Engineer: A valine on a helix near the target's C-terminus sits ringed by the hydrophobic side chains of a nanobody. The target is a YlxR family protein from Actinomycetota.

Target sequence: MAGGGGPRRTCVGCRRTTHPDDLVRVVRTDDAGLVVGRHLPGRGAWICRDPACVALALRRRAFPRALRGEVRPEAVAALDVAITA

Starting nanobody: QVQLQESGGGLVQAGGSLRLSCAASGRTPSIDIMGWFRKAPGKEREFVAAINLDKNKIYYADSVKGRFAFSRDNAKNTVYLQMNSLKPEDTAVYYCVAIAWEYDAANGEYARIYWGQGTQVTVSS

Structure prediction before any mutation:
């Protein structure tokens, strides 16, 4: 299909589905932290570059669920700085 | 590994001032962002201020705009937070955070988040 859409990903915060270029990919570390990187191996989660989405993800514990492991709340909060600053 | 050491906390009367420092040491890859979070009793850790070192652009939480000022000393890998017009609501443990980009051929670019140990700020009424 000419002119069809590309791949889509869903923000774990607001749950909106959009093009990956509008989103940030994060991966869980062994110490329950987060690392930002599109090419990092393993299970990833996607989130908008929007503080509201980070706040939603924190409140709803979306990252532990999406990444299937513990994620420290302060790592989610610090993601806000990495995404928006 | 990046290590962050906060200092400058203490007890101050409402309306007073304090200056926090955060020095980065150890293996220091390309640190792009340094900043401050705080945790008050019964609250989640919250953003206070940050600087994007490459863009030399500073961001503040709304609750501290106009009262707190960020600065840095590139020669010492140190950032400062000048806290003026302090209120009892500013009472918290203040944590330094650094975000550093790294690269390897298998994973490409990625960012790690480093935290300090925290420094107590107490503002009495």
């Amino acid at each position: 299909m000419a002119g069809g859409g590309g791949p889509r990903r869903t923000c774990v915060g607001c749950r909106r589905t959009t093009h990956p270029d509008d989103l940030v990919r994060v991966v869980r570390t062994d110490d329950a932290g987060l690392v930002v990187g599109r090419h990092l191996p393993g299970r990833g989660a996607w989130i908008c570059r929007d503080p509201a989405c980070v706040a939603l993800a924190l409140r709803r514990r979306a990252f532990p669920r999406a990444l299937r492991g513990e994620v420290r709340p302060e790592a989610v909060a610090a993601l806000d700085v990495a995404i928006t600053a | 590994q990046v290590q962050l050491q906060e200092s400058g906390g203490g007890l101050v009367q409402a309306g007073g001032s304090l200056r926090l420092s955060c020095a980065a040491s150890g293996r220091t890859p390309s640190i792009d962002i340094m900043g401050w979070f705080r945790k008050a009793p019964g609250k989640e850790r919250e953003f206070v201020a940050a600087i994007n070192l490459d863009k030399n652009k500073i961001y503040y939480a709304d609750s501290v705009k106009g009262r707190f000022a960020f600065s840095r000393d590139n020669a010492k890998n140190t950032v400062y937070l000048q806290m003026n017009s302090l209120k009892p609501e500013d009472t918290a443990v203040y944590y330094c955070v650094a975000i550093a980009w790294e690269y390897d051929a298998a994973n490409g670019e990625y960012a790690r988040i480093y935290w300090g140990q925290g420094t107590q700020v107490t503002v009495s009424s």

How do they meet?

Analyst: The structures and binding effects here are all predictions, with no binder made or tested. Numbering is sequential along each chain, not by an antibody scheme. That valine is target Val81, and its helix lies against the binder's framework, CDR1 and CDR3. CDR2 reaches the target's terminal Ala85, while CDR3 also meets a target strand at Val36 and a loop at Leu40.

Engineer: With that nanobody as the template, what does the swap A111M do?

Analyst: Binder Ala111, in CDR3, shares a backbone hydrogen bond with target Val36. Predicted affinity rises sharply, and this becomes the template. Methionine keeps the bond and reaches target Ala82, probably filling space that alanine leaves empty.

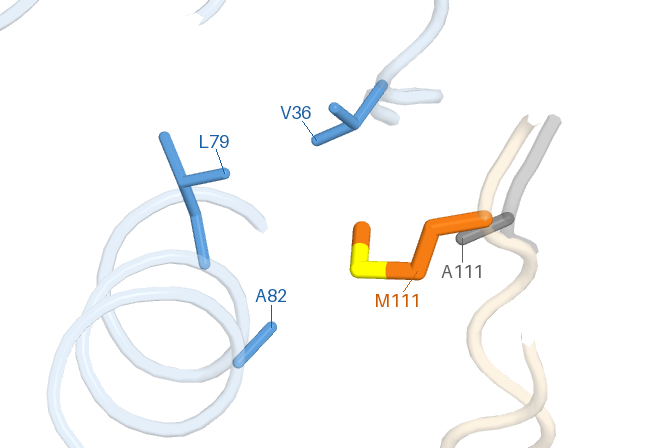
A111M beside target Val36, Leu79 and Ala82, with the old side chain gray, the new one orange and target residues blue. Only one of the repeated predictions is pictured each time, with dashes for its possible hydrogen bonds; the description keeps to bonds found in a majority of the models.

Engineer: What about A50N+N107L+I113A?

Analyst: Binder Ala50 grazes target Val81, while binder Asn107 and Ile113 rest against target Leu40 and Ala78, respectively. The modelled interaction gets much weaker, so the template stays. No reliable pose emerges. Shrinking Ile113 may remove helix packing, but no swap can be blamed individually.

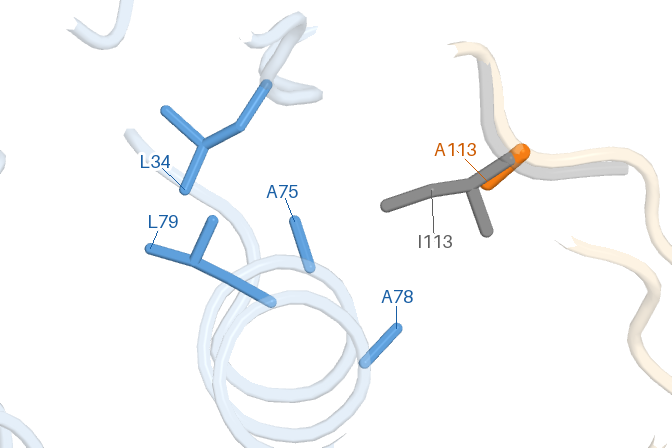
I113A overlaid on the earlier pose, near target Leu34, Ala75, Ala78 and Leu79.

Engineer: And I99F?

Analyst: Binder Ile99, in CDR3, lies against target Val81 and Ala82. Predicted affinity is about the same, and isoleucine stays. The ring adds target Ala78, while binder Ile33 trades target Val81 for Ala85, so gains and losses may cancel.

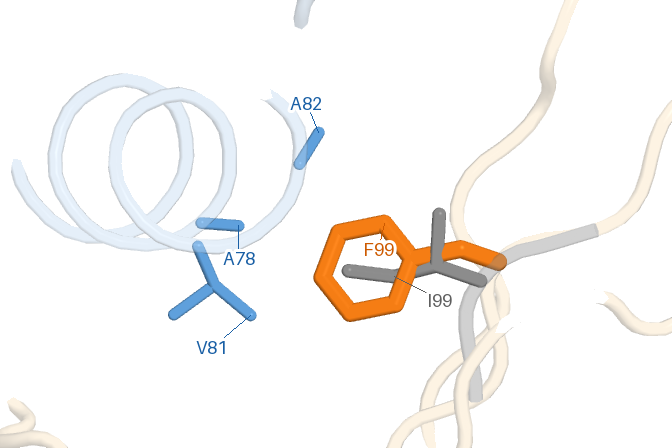
I99F with target Ala78, Val81 and Ala82.

Engineer: How does I33V+G108I+Y110V fare?

Analyst: Binder Ile33, in CDR1, touches target Val81 and Ala82. In CDR3, Gly108 has no lasting contact and Tyr110 covers target Val35 and Leu40. Predicted affinity falls steeply, and the swaps are dropped. The pose is uncertain, though trimming two packing side chains is a plausible cause.

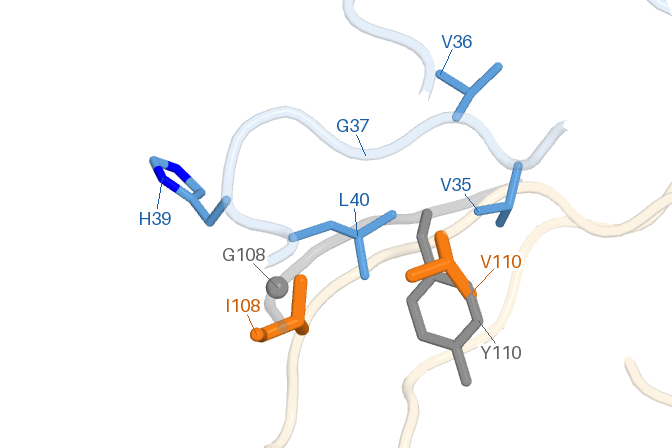
Y110V+G108I near target Val35, Val36, Gly37, His39 and Leu40.

Engineer: What comes of N52R+N107Q+G108R?

Analyst: Binder Asn52, in CDR2, sits against target Ala85 and hydrogen-bonds to its backbone. Binder Asn107 meets target Leu40, and binder Gly108 has no regular partner. Predicted affinity is far lower, so the template holds. In the binder, Arg52 only brushes target Ala85, Gln107 loses contact, and Arg108 finds target His39. That gain apparently cannot repay the losses.

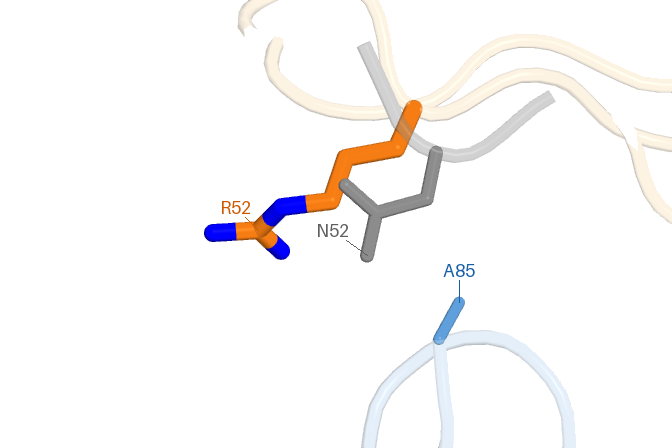
N52R beside target Ala85.

Engineer: And a round with I99K+E109F+Y110F?

Analyst: Binder Ile99 contacts target Val81 and Ala82, binder Glu109 skims target Gly37, and binder Tyr110 covers target Val35 and Leu40. Predicted affinity decreases greatly, and nothing is kept. There is no dependable pose. Burying lysine's charge against the nonpolar helix could be costly, though that swap is not isolated.

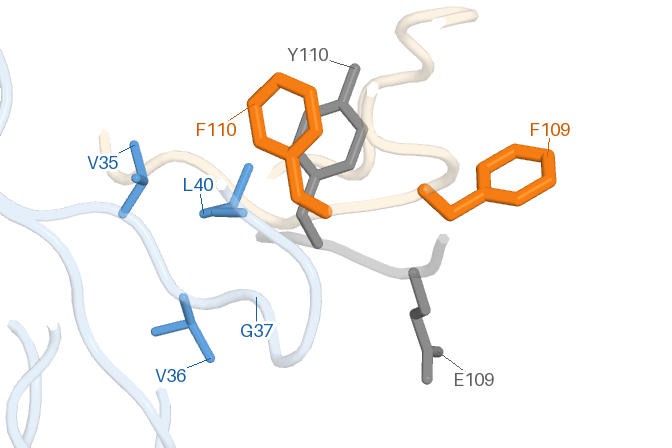
Y110F+E109F near target Val35, Val36, Gly37 and Leu40.

Engineer: What about Y59W+Y110F+I113L?

Analyst: Binder Tyr59 leans on target Ala85, binder Tyr110 on target Val35 and Leu40, and binder Ile113 on target Ala78. The modelled interaction gets far weaker, leaving the template in place. Without a trustworthy pose, I can only infer that exact shape, or a tyrosine hydroxyl, matters somewhere among them.

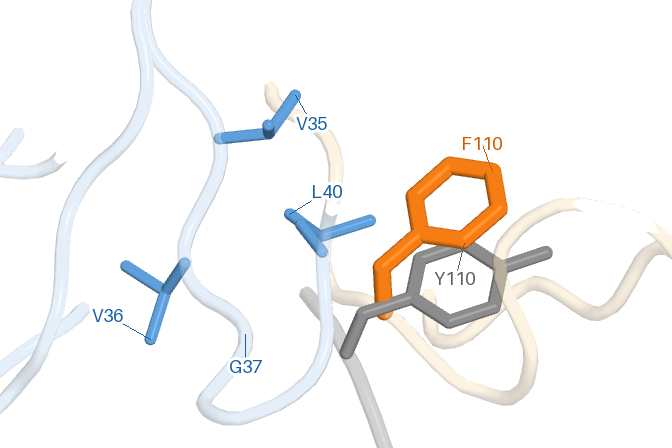
Y110F with target Val35, Val36, Gly37 and Leu40.

Engineer: What does M111I do?

Analyst: Binder Met111 bonds to the backbone of target Val36 and touches target Ala82. Predicted affinity hardly moves, so methionine remains. Isoleucine preserves the bond and packs against Val36 instead. Either larger hydrophobic side chain seems to serve better than alanine.

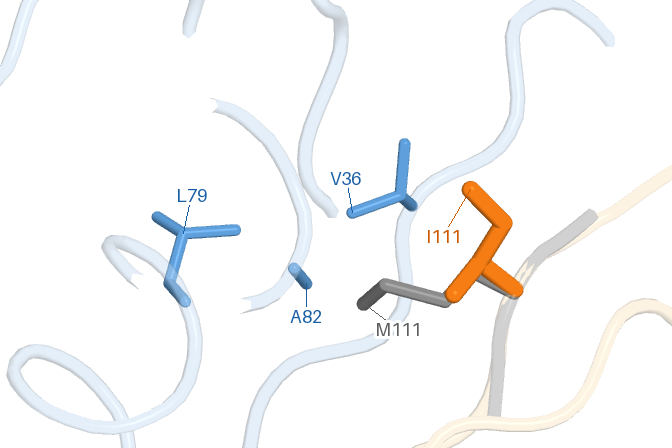
M111I among target Val36, Leu79 and Ala82.

Engineer: And N52G alone?

Analyst: Binder Asn52 supplies packing and a hydrogen bond at target Ala85. Predicted affinity falls a long way, and asparagine stays. Glycine makes no stable contact, so the likely cost is a lost hold on the target's end, perhaps with a looser CDR2.

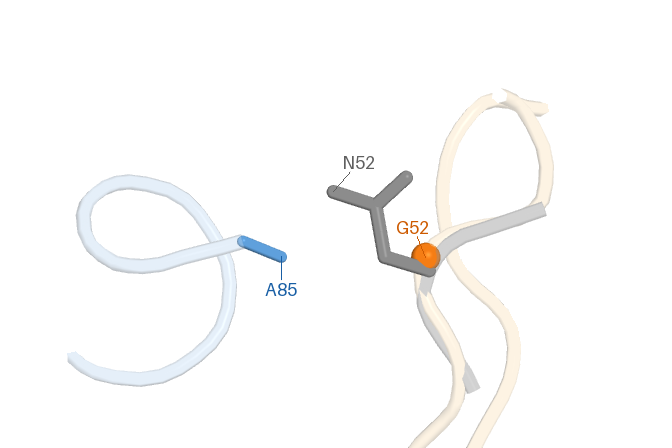
N52G beside target Ala85.

Engineer: How about I33M?

Analyst: Binder Ile33 rests on target Val81 and Ala82. Predicted affinity is much lower, and the swap is discarded. Methionine touches target Val81 and Ala85 but loses Ala82, and binder Ile99 loses target Val81. Isoleucine's compact, branched shape probably fits this cluster better.

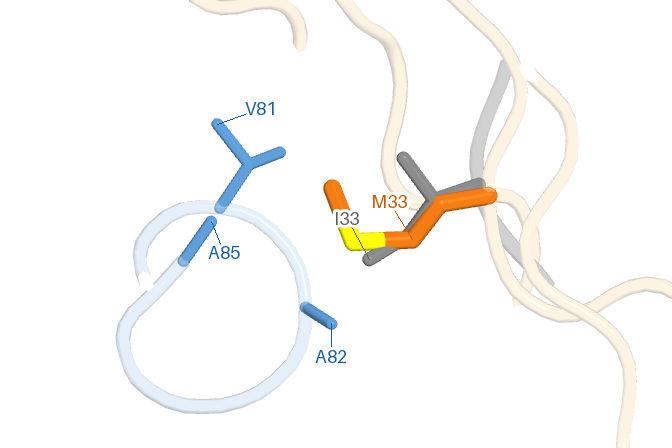
I33M with target Val81, Ala82 and Ala85.

Engineer: What happens with N52G+Y59N+Y110L?

Analyst: Binder Asn52 and Tyr59 hold target Ala85, and binder Tyr110 spans target Val35 and Leu40. The modelled interaction gets much weaker, so the template stands. Binder Gly52 disengages, binder Asn59 merely grazes target Thr84 and Ala85, and binder Leu110 keeps only target Leu40. Elsewhere, binder Ile33 gains target Ala85 and binder Trp115 loses target Glu74. Given its effect alone, N52G could suffice to explain this.

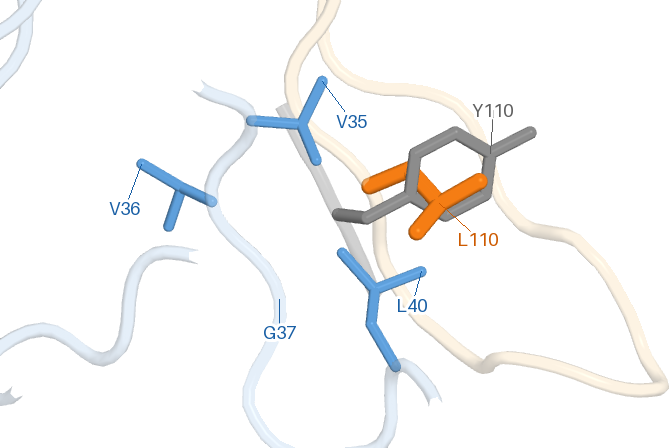
Y110L near target Val35, Val36, Gly37 and Leu40.

Engineer: And D32E?

Analyst: Binder Asp32, in CDR1, has no persistent contact with the target. Predicted affinity increases, and the swap joins the template. Glutamate has none either, so the contacts do not explain the gain.

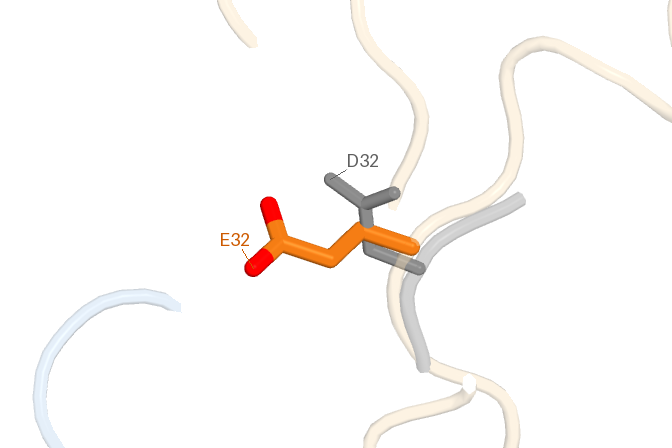
D32E, with no target residue close enough to draw.

Engineer: What about I33F+K55L+N107W?

Analyst: Binder Ile33 meets target Val81 and Ala82, binder Lys55 now hydrogen-bonds to the backbone of target Ala85, and binder Asn107 touches target Leu40. Predicted affinity decreases sharply, and none is carried forward. No convincing pose results. Crowding at binder position 33 and loss of lysine's bond are both possible causes.

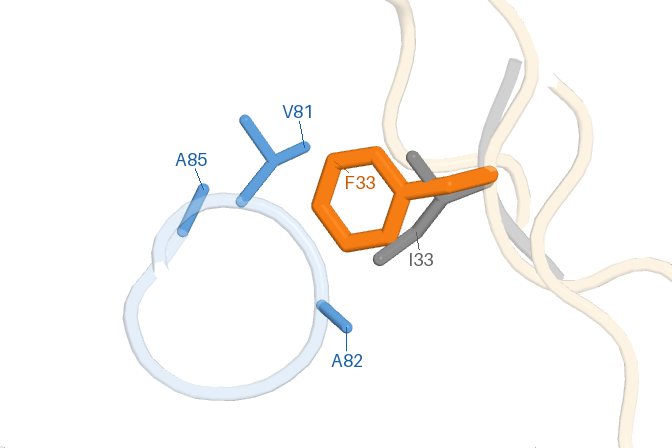
I33F with target Val81, Ala82 and Ala85.

Engineer: How does N107Y fare?

Analyst: Binder Asn107 lies against target Leu40. Predicted affinity is essentially level, so the template is unchanged. Tyrosine also reaches target Pro41, but that extra contact seems to add little.

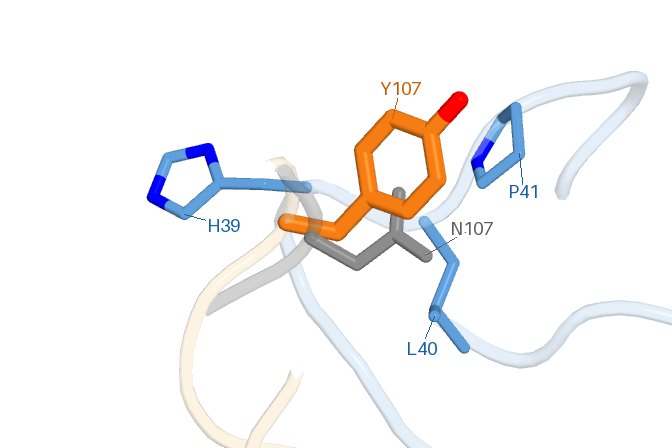
N107Y beside target His39, Leu40 and Pro41.

Engineer: And I33T+Y59F+E109A?

Analyst: Binder Ile33 contacts target Val81 and Ala82, binder Tyr59 meets target Ala85, and binder Glu109 brushes target Gly37. Predicted affinity is far lower, and the swaps are set aside. Threonine keeps only Val81, phenylalanine loses contact, and alanine still brushes Gly37. Binder Arg112 gains target Val35, but binder Lys55 loses its hydrogen bond. A loosened hold on the target's end is the likely cause.

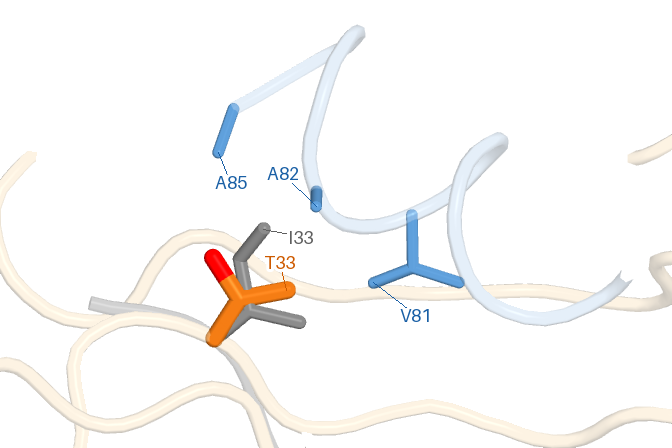
I33T with target Val81, Ala82 and Ala85.

Engineer: What comes of D54Y+I99M+N107Y?

Analyst: Binder Asp54, in CDR2, has no lasting contact, binder Ile99 touches target Val81 and Ala82, and binder Asn107 meets target Leu40. The modelled interaction gets stronger, and all three enter the template. Binder Tyr54 still lacks a steady partner, binder Met99 adds target Ala78, and binder Tyr107 adds target Pro41. Fuller helix packing may help, but the credit cannot be assigned to one swap.

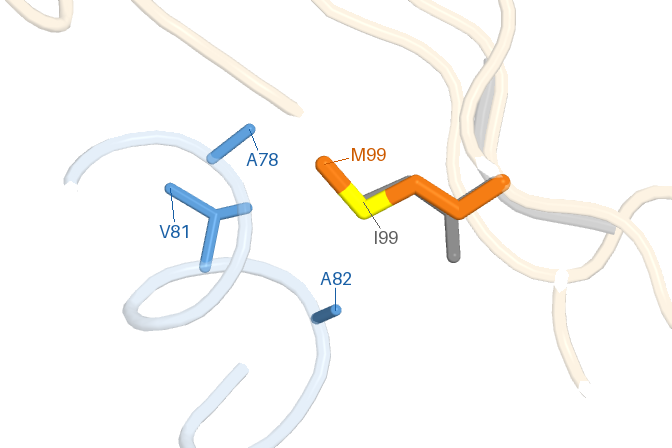
I99M with target Ala78, Val81 and Ala82.

Engineer: What about M99I+Y107N+M111A?

Analyst: Binder Met99 spans target Ala78, Val81 and Ala82, binder Tyr107 covers target Leu40 and Pro41, and binder Met111 bonds to target Val36. Predicted affinity falls, so the template holds. The backbone bond survives, but isoleucine gives up Ala78 and asparagine gives up Pro41. Reduced hydrophobic packing plausibly contributes.

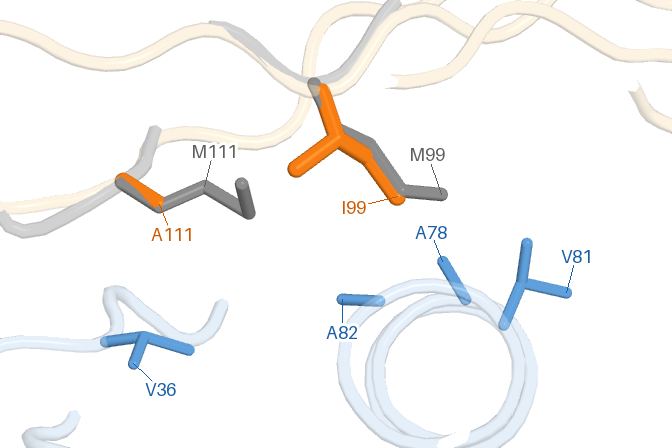
M99I+M111A near target Val36, Ala78, Val81 and Ala82.

Engineer: And Y107N by itself?

Analyst: Binder Tyr107 rests on target Leu40 and Pro41. Predicted affinity barely changes, and tyrosine stays. Asparagine retains only Leu40, which suggests the previous round's loss comes from binder position 99, 111 or both.

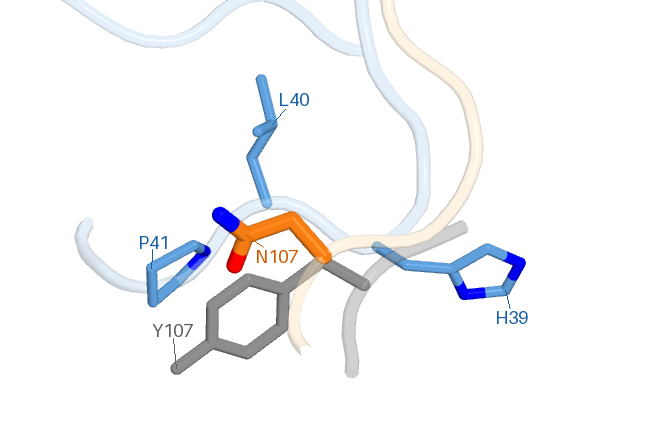
Y107N beside target His39, Leu40 and Pro41.

Engineer: What does Y107F do?

Analyst: Binder Tyr107 again starts against target Leu40 and Pro41. The modelled interaction is about as strong, and the template stays. Phenylalanine keeps both contacts, so the hydroxyl appears dispensable.

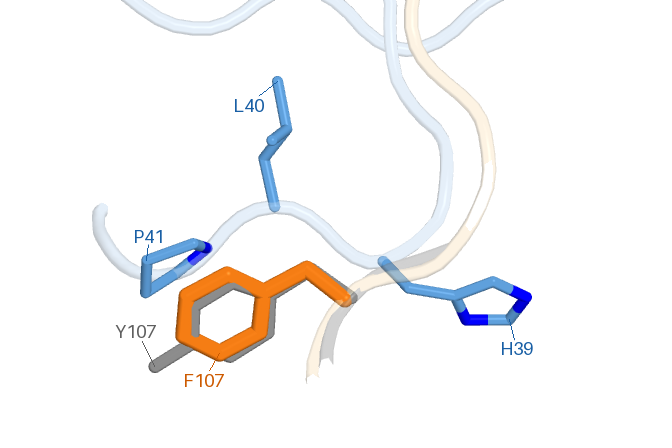
Y107F beside target His39, Leu40 and Pro41.

Engineer: Which design is best overall?

Analyst: The one carrying D32E+D54Y+I99M+N107Y+A111M. Its predicted affinity is far higher than the starting nanobody's, and its interface is modelled with confidence.

Final sequence: QVQLQESGGGLVQAGGSLRLSCAASGRTPSIEIMGWFRKAPGKEREFVAAINLYKNKIYYADSVKGRFAFSRDNAKNTVYLQMNSLKPEDTAVYYCVAMAWEYDAAYGEYMRIYWGQGTQVTVSS

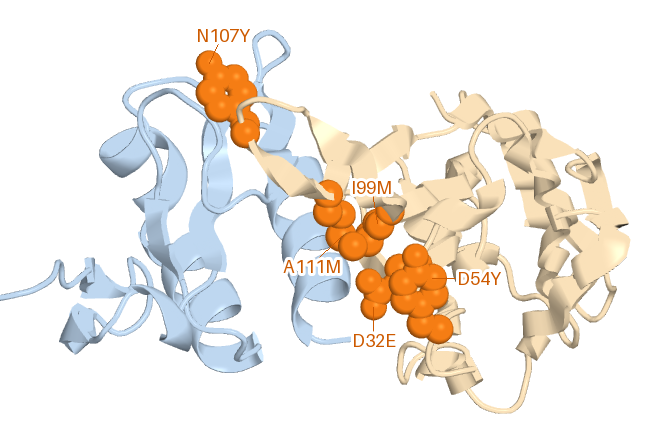
The whole final complex, with the target pale blue, the binder pale orange and side chains that differ from the start as orange spheres.

Engineer: So what does this target want from a binder?

Analyst: The predictions favor a fitted hydrophobic surface against target Ala78, Val81 and Ala82, built from binder Ile33, Phe37, Phe47, Met99, Ile113 and Trp115. Binder position 33 does best with isoleucine, while 99 accepts isoleucine, phenylalanine or methionine. At binder position 111, they favor methionine or isoleucine alongside the backbone bond to target Val36.

They also favor a CDR2 hydrogen bond to the backbone of target Ala85, supplied by binder Asn52 earlier and Lys55 in the final design. Binder Tyr59 and Tyr110 look worth keeping, although neither is swapped alone, whereas position 107 tolerates asparagine, tyrosine or phenylalanine. In the binder, the predictions argue against glycine at 52 and methionine at 33 and, less certainly, against a charge at 99 or smaller side chains at 110 and 113.